Target, activator of 90 kDa heat shock protein ATPase-like protein 1 from Astrocoeniina (possibly a single domain): MHVEFSQGMILPSKNSQVLHRPDVDQNNAAFKDAMNDPASDKNKKNINSQSQVGCPILTKNLTMQEVFLTSAEELYTTLIDQQRLEAFTRSSVKVDASRGGAFVLFNGNVTGKFQELISGEKIVMQWRYKSWPDGYHSTATIKLDQKDDCTELVLIQSGIPEEDYDRTKQGWKQYYWASMKQTFCWGTKYF

Starting design, a 63-residue helical minibinder: SLLRILRDILQSALRNIRFFRRRLRRAAAKGDREAARKIRRIIRKYERIRRQLQRRIREAESQ

Co-folded model of the target and the binder:
């Protein structure tokens, strides 16, 4: 469990010790401090009745932007390939990267299905935490924009249960974007 | 295994070096000196990462 990287030049040389993966699921308590960032919350509250007739759930929408020093194709592959996902989530992963294919991340705490896959450009998926109401998913859209010297990523996620909005936002920040940058050395800091 | 992960990341770094070298040629053909300078820095970063990955792979293979 070597997660202390300097400059992105150090890789987790001890990730071969699967038994000591970081407590990804237990980091939910650390997300409370991220709840108090209202300036980044540009999404409106919604009532969402997906899959549950007569039981509306209050929801919020999330938009995030990130920059990665890699190609759009590399970034896309990392988001849908089992071995790449296992490397940066530091947990076991099951993924069927096809339209309608299912995925299970973070030891079952995140699940969903792919709705649209456009290589190097776009991923649309139904995405949920295990704790959300049965049968309920948000829709997460990832768009990749290849630039000359980087790739820009935009996440648009609709239908997030209001009570889990801050945890969802912090989870993307810490366990997706930051972890990917650290694992694959894709950080935006110039040397 | 650790070796498999290191080899996958090395291959990703090699692909990025090739990709950014193509982008550098494109920026140079346009006369875009600012883009070319930024891309050269990225290539140098990946060359350092490649060398460190190769060293760590050699170390892991000798164990």
């Amino acid at each position: 469990m070597h997660v202390e990287f300097s400059q992105g030049m150090i890789l987790p040389s001890k990730n071969s010790q699967v038994l000591h993966r970081p407590d990804v699921d237990q980091n939910n308590a650390a997300f409370k401090d991220a709840m108090n960032d209202p300036a980044s919350d540009k999404n409106k509250k919604n009532i969402n009745s997906q899959s549950q007739v007569g039981c509306p759930i209050l929801t919020k929408n999330l938009t995030m932007q990130e920059v990665f020093l890699t190609s759009a194709e590399e970034l896309y592959t990392t988001l849908i390939d089992q071995q790449r996902l296992e490397a940066f989530t530091r947990s076991s992963v099951k993924v069927d990267a096809s339209r309608g294919g299912a995925f299970v991340l973070f030891n079952g705490n995140v699940t969903g299905k792919f709705q649209e896959l456009i290589s190097g450009e776009k991923i649309v998926m139904q995405w949920r935490y295990k704790s959300w109401p049965d049968g309920y998913h948000s829709t997460a859209t990832i768009k990749l924009d290849q630039k000359d010297d980087c790739t820009e990523l935009v996440l648009i996620q609709s239908g997030i249960p209001e009570e889990d909005y801050d945890r969802t936002k912090q989870g993307w920040k810490q366990y997706y974007w930051a972890s990917m940058k650290q694992t694959f050395c894709w950080g935006t800091k110039y040397f | 295994s650790l070796l498999r992960i290191l080899r996958d990341i090395l291959q990703s770094a090699l692909r990025n070096i090739r990709f950014f070298r193509r982008r550098l040629r494109r920026a140079a053909a346009k006369g875009d000196r600012e883009a070319a300078r930024k891309i050269r820095r990225i290539i140098r970063k990946y060359e350092r990462i490649r060398r460190q990955l190769q060293r760590r792979i050699r170390e892991a293979e000798s164990q």

The target site includes helical E74, R84, T183 and F184, along with loop stretches M9 to K14, L69 to S71, K147 to C150 and C185 to F191. All structures and binding changes here come from computation, and none has been measured. Each variant mutates the binder and is compared with the best design so far.

The first variant is L6G+K45Y+Y46E. L6 has no stable contact, K45 hydrogen-bonds to the backbone of target C185 and G187, and Y46 to that of target L69. The combination is expected to hurt. The pose shifts, Y45 rests on target Y190 and F191, and E46 only grazes L69 and C185. An acid may be a poor substitute for a ring on this nonpolar surface, and glycine may loosen the first helix.

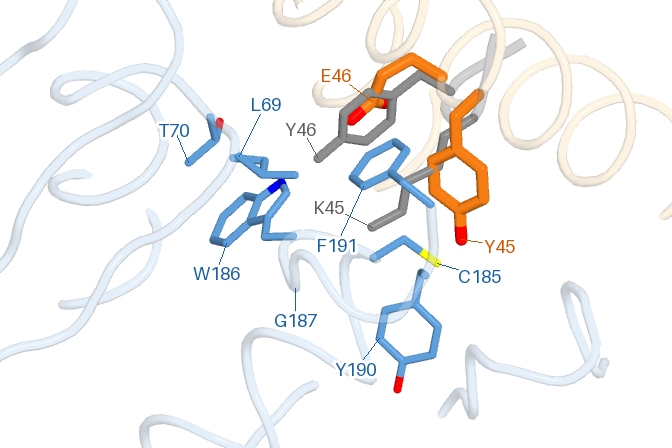
K45Y and Y46E near target L69, C185 and F191, with old side chains gray, new ones orange and target residues blue. In every panel, a dashed line is a polar contact in that particular model; the discussion ignores those that don't recur across predictions.

Q52E changes a second-helix glutamine that brushes target M9. It is predicted to be beneficial and is carried forward. The binder repositions and E52 lies against target F5, but the new charge finds no partner, so the contacts do not explain the gain.

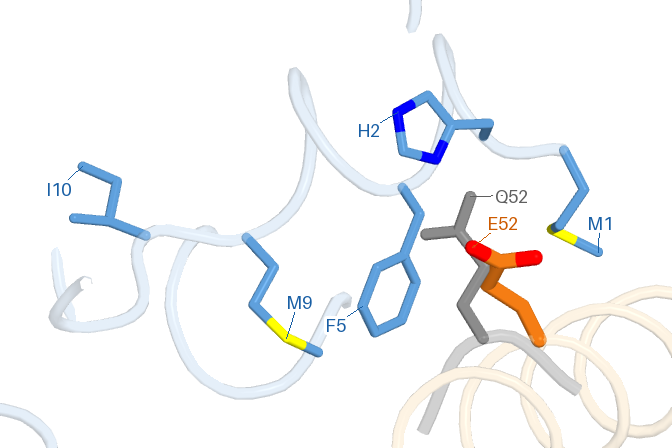
Q52E beside target F5 and M9.

In L2W+K45L, L2 starts out grazing target P12, while K45 touches target L69 and bonds to the C185 backbone. The pair is predicted to be neutral and is set aside. W2 reaches target K14, and L45 meets target M9 and F191. New packing may offset the lost hydrogen bond.

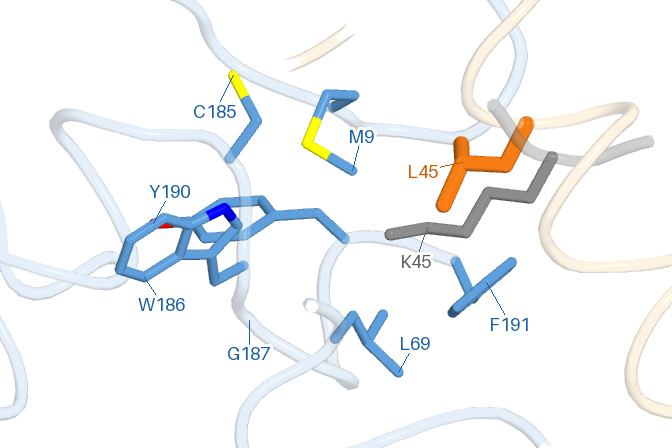
K45L among target M9, C185 and F191.

F19M+F20A+I49A replaces F19, which lies on target S71 and Q146, F20, on target T70 and D149, and I49, on target C185. A deleterious effect is predicted. The binder adopts a different pose, where M19 and A20 hold no contact and A49 scarcely reaches the target. Removing nonpolar bulk from both helices probably undermines their seating.

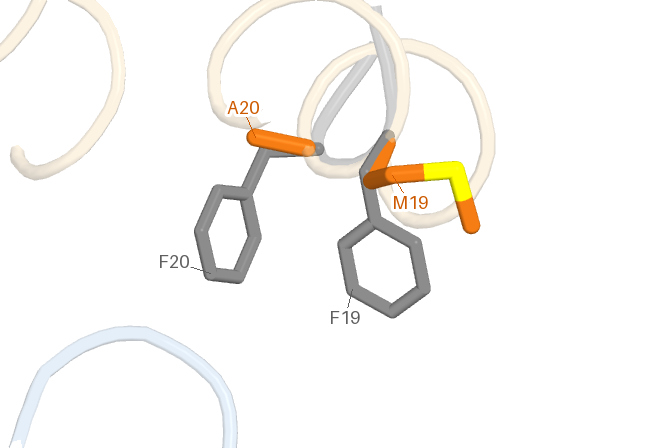
F20A and F19M, with the old binder laid onto the new pose.

R23Q+K38R alters a salt bridge from R23 to target D148 and the packing of K38 on target D149. These mutations are expected to help, and both join the best design so far. Q23 hydrogen-bonds to the D148 backbone, R38 forms a salt bridge with D149, and binder I42 gains target F191. The acidic loop may prefer this arrangement of partners, though neither mutation can be credited alone.

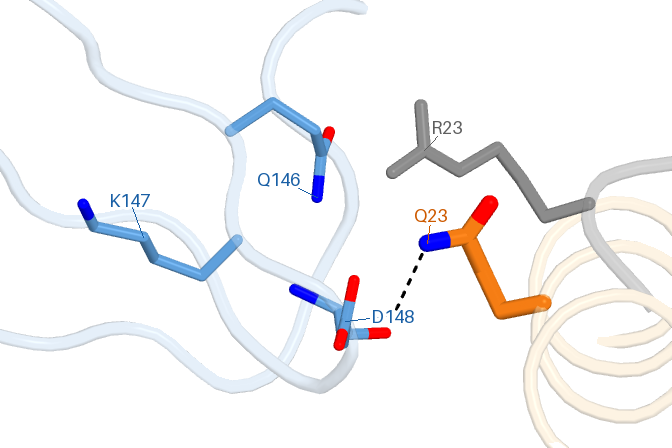
R23Q beside target Q146, K147 and D148.

R56Q replaces an arginine that skims target E4, F5 and G8. It is expected to make little difference and is not kept. Q56 only brushes target M9, so one marginal contact seems to replace another.

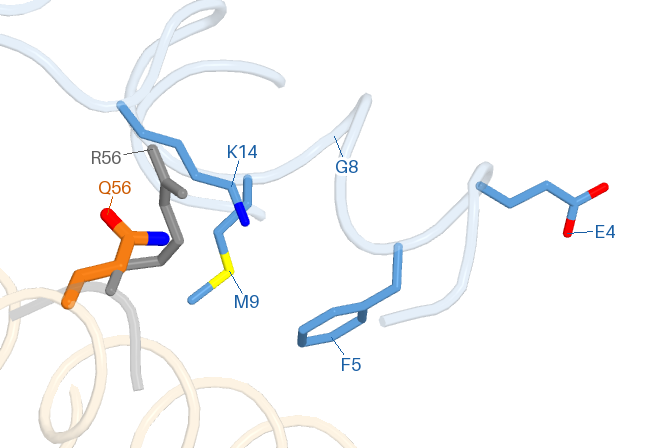
R56Q near target E4, F5, G8 and M9.

Next is R15P+E52F+L53I. R15 forms a salt bridge with target E74, E52 now has no lasting contact, and L53 grazes target F5. The variant is expected to hurt badly. P15 still touches E74 and F52 lies on F5, but the pose moves, and binder D8 and I9 lose target R84 and F184. Proline is the likeliest cause, since it removes the charge and disrupts helical hydrogen bonding.

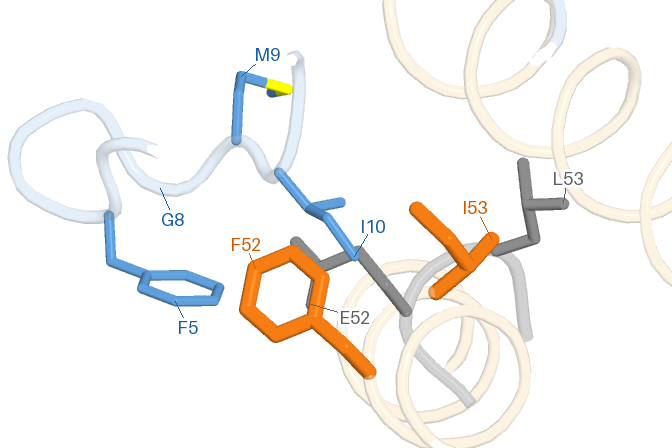
E52F and L53I near target F5 and M9.

F20E+R38Y+K45L changes F20, resting on target L69, T70 and D149, R38, paired with D149, and K45, against target C185 and F191. The prediction is strongly deleterious. No reliable pose emerges, leaving the new contacts unknown. K45L was tolerated earlier, so suspicion falls on adding an acid near the acidic loop while removing a ring and a positive charge.

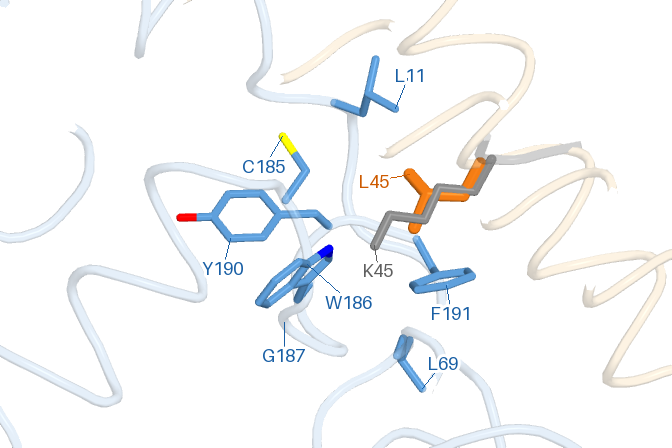
K45L near target C185 and F191, with the variant laid onto the earlier design's pose.

In N16I+R41Y, the outgoing N16 hydrogen-bonds to target T70 and the S71 backbone, and R41 just reaches target F191. This pair is predicted to be deleterious. I16 sits against target E74, and Y41 against target Y190. Isoleucine cannot make asparagine's side-chain hydrogen bonds, a loss the added packing probably fails to repay.

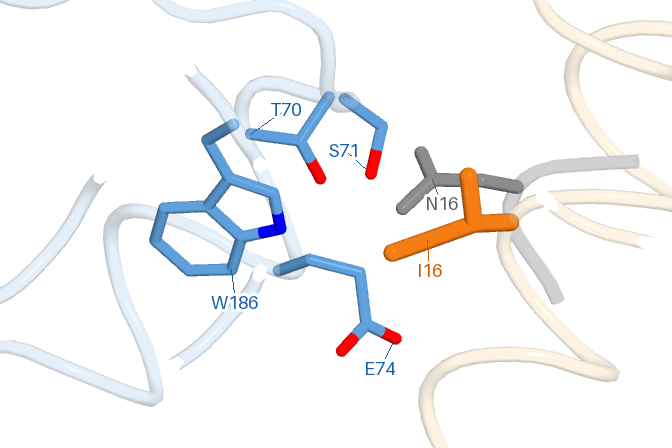
N16I among target T70, S71 and E74.

L2K+Y46W replaces L2, which has no stable contact here, and Y46, bonded to the target L69 backbone. It is expected to hurt. K2 stays unengaged, while W46 meets target W186 in a shifted pose. The larger ring may be too bulky for the original fit.

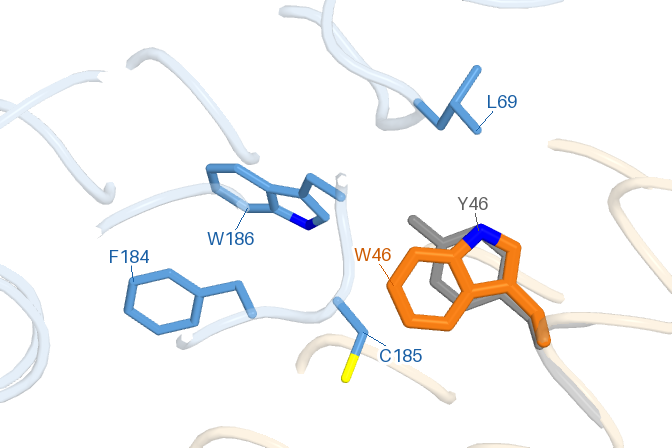
Y46W near target L69 and W186, with the old binder laid onto the new pose.

I9K+K45P+R48M involves I9, seated on target F184, K45, on target C185 and F191, and R48, grazing target K14. The effect is predicted to be strongly deleterious. The pose shifts, K9 only skims target Q182 and T183, P45 retains F191 without the backbone bond, and M48 is unengaged. A charge at a hydrophobic contact and a mid-helix proline are both plausible causes.

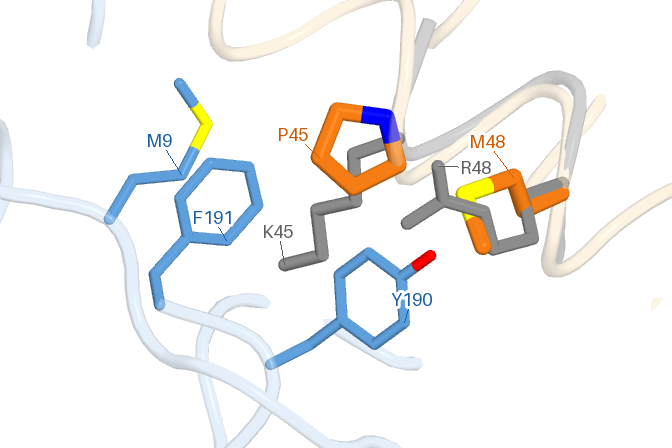
K45P and R48M near target M9, Y190 and F191, with the old binder laid onto the new pose.

F19M on its own replaces the ring covering target S71 and Q146. It is predicted to be neutral and is not adopted. M19 keeps S71, although a few contacts elsewhere lapse. Methionine seems sufficient here, which points to F20A or I49A in the earlier triple mutant.

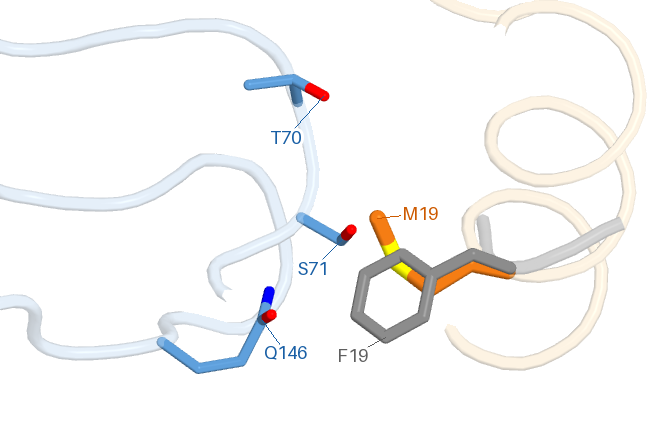
F19M beside target T70, S71 and Q146.

D8T+R15K+Y46F changes two salt-bridging residues, D8 with target R84 and R15 with target E74, plus Y46, bonded to the target L69 backbone. The set is expected to help and becomes the best design so far. T8 rests on R84, K15 preserves the E74 bridge, and F46 packs against target C185 and W186. Binder N16 takes up the L69 backbone, and binder I9 and S12 gain target T183 and F184, respectively. Closer nonpolar packing may outweigh the lost polar contacts, but the three contributions cannot be separated.

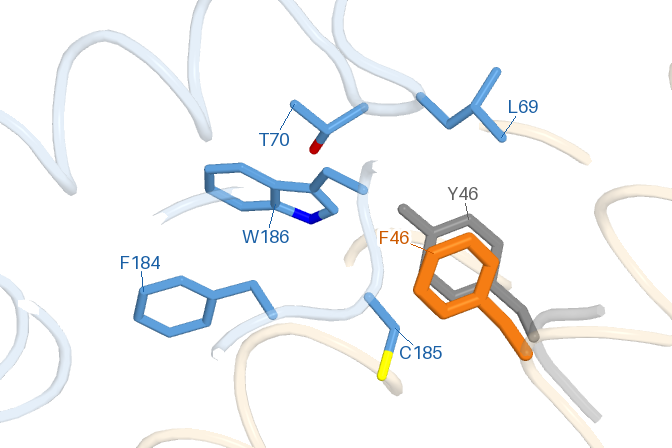
Y46F among target L69, C185 and W186.

In K30H+I39H+L53P, K30 initially pairs with target D148, I39 brushes D148 and D149, and L53 lies on target L11. No clear change in binding is expected, and the variant is dropped. H30 loses contact, H39 hydrogen-bonds to D148, and P53 stays on L11. The changes at D148 may cancel, and proline may matter less toward this end of the helix.

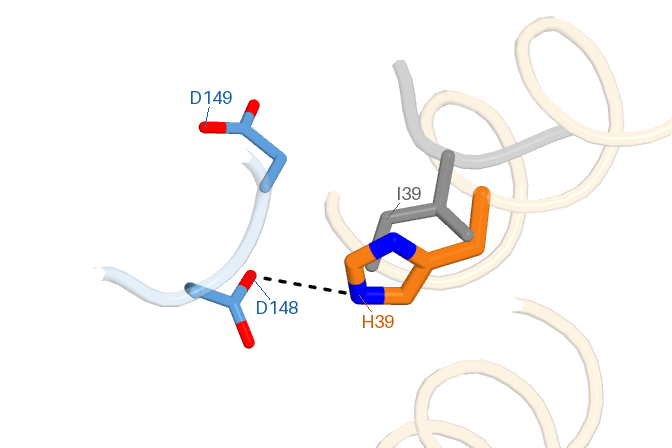
I39H beside target D148 and D149.

F20V+R56D replaces F20, on target L69, T70 and D149, and R56, now on target L11. The pair is predicted to be deleterious. Neither new residue holds a contact, the pose shifts, and the K15 bridge to target E74 disappears. Valine is probably too short to fill in for the ring, consistent with the other replacements of F20, though D56 may contribute.

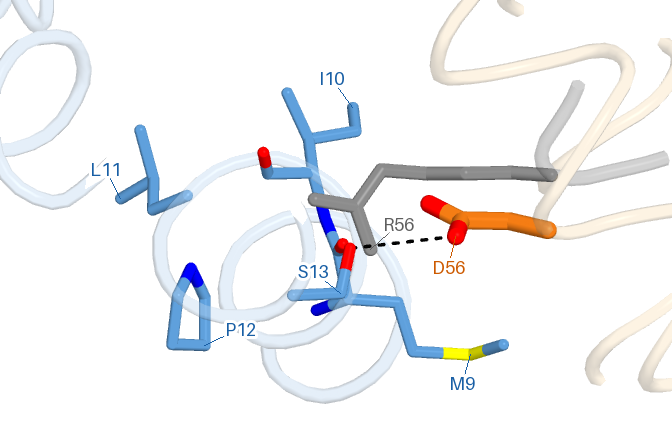
R56D near target M9, L11 and P12.

The best design overall carries D8T+R15K+R23Q+K38R+Y46F+Q52E. It is predicted to bind far better than the start, with a confidently modelled interface.

Final design: SLLRILRTILQSALKNIRFFRRQLRRAAAKGDREAARRIRRIIRKFERIRRELQRRIREAESQ

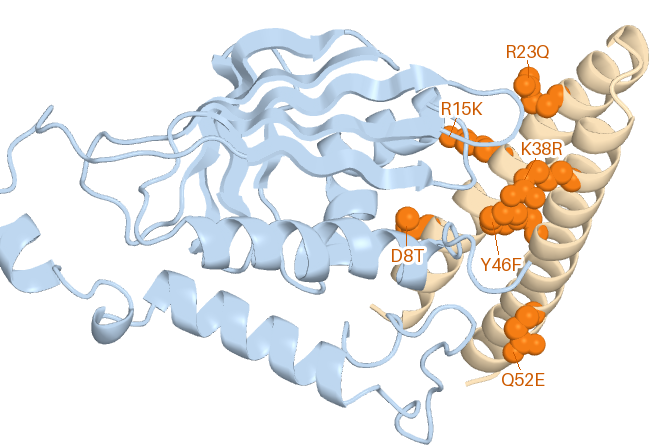
The final complex, with the target pale blue, the binder pale orange and side chains that differ from the start as orange spheres.

For this target, the predictions favor a nonpolar center with polar partners around it. Binder I9 covers target T183 and F184, F46 fits against target C185 and W186, and I49 meets target M9 and C185. Binder F20 spans target L69, T70 and D149, while position 19 accepts phenylalanine or methionine. On the polar side, the preferred residues are asparagine at 16 for target L69 and T70, a positive charge at 15 for target E74, and glutamine at 23 with arginine at 38 for target D148 and D149. Glutamate at 52 is favored for unclear reasons, and positions 2 and 56 appear to matter less.

The predictions argue against small or acidic residues at 20, glutamate or tryptophan at 46, lysine at 9, isoleucine at 16, and proline at 15 or 45. Each appears only alongside other mutations, so these individual cautions remain inferences.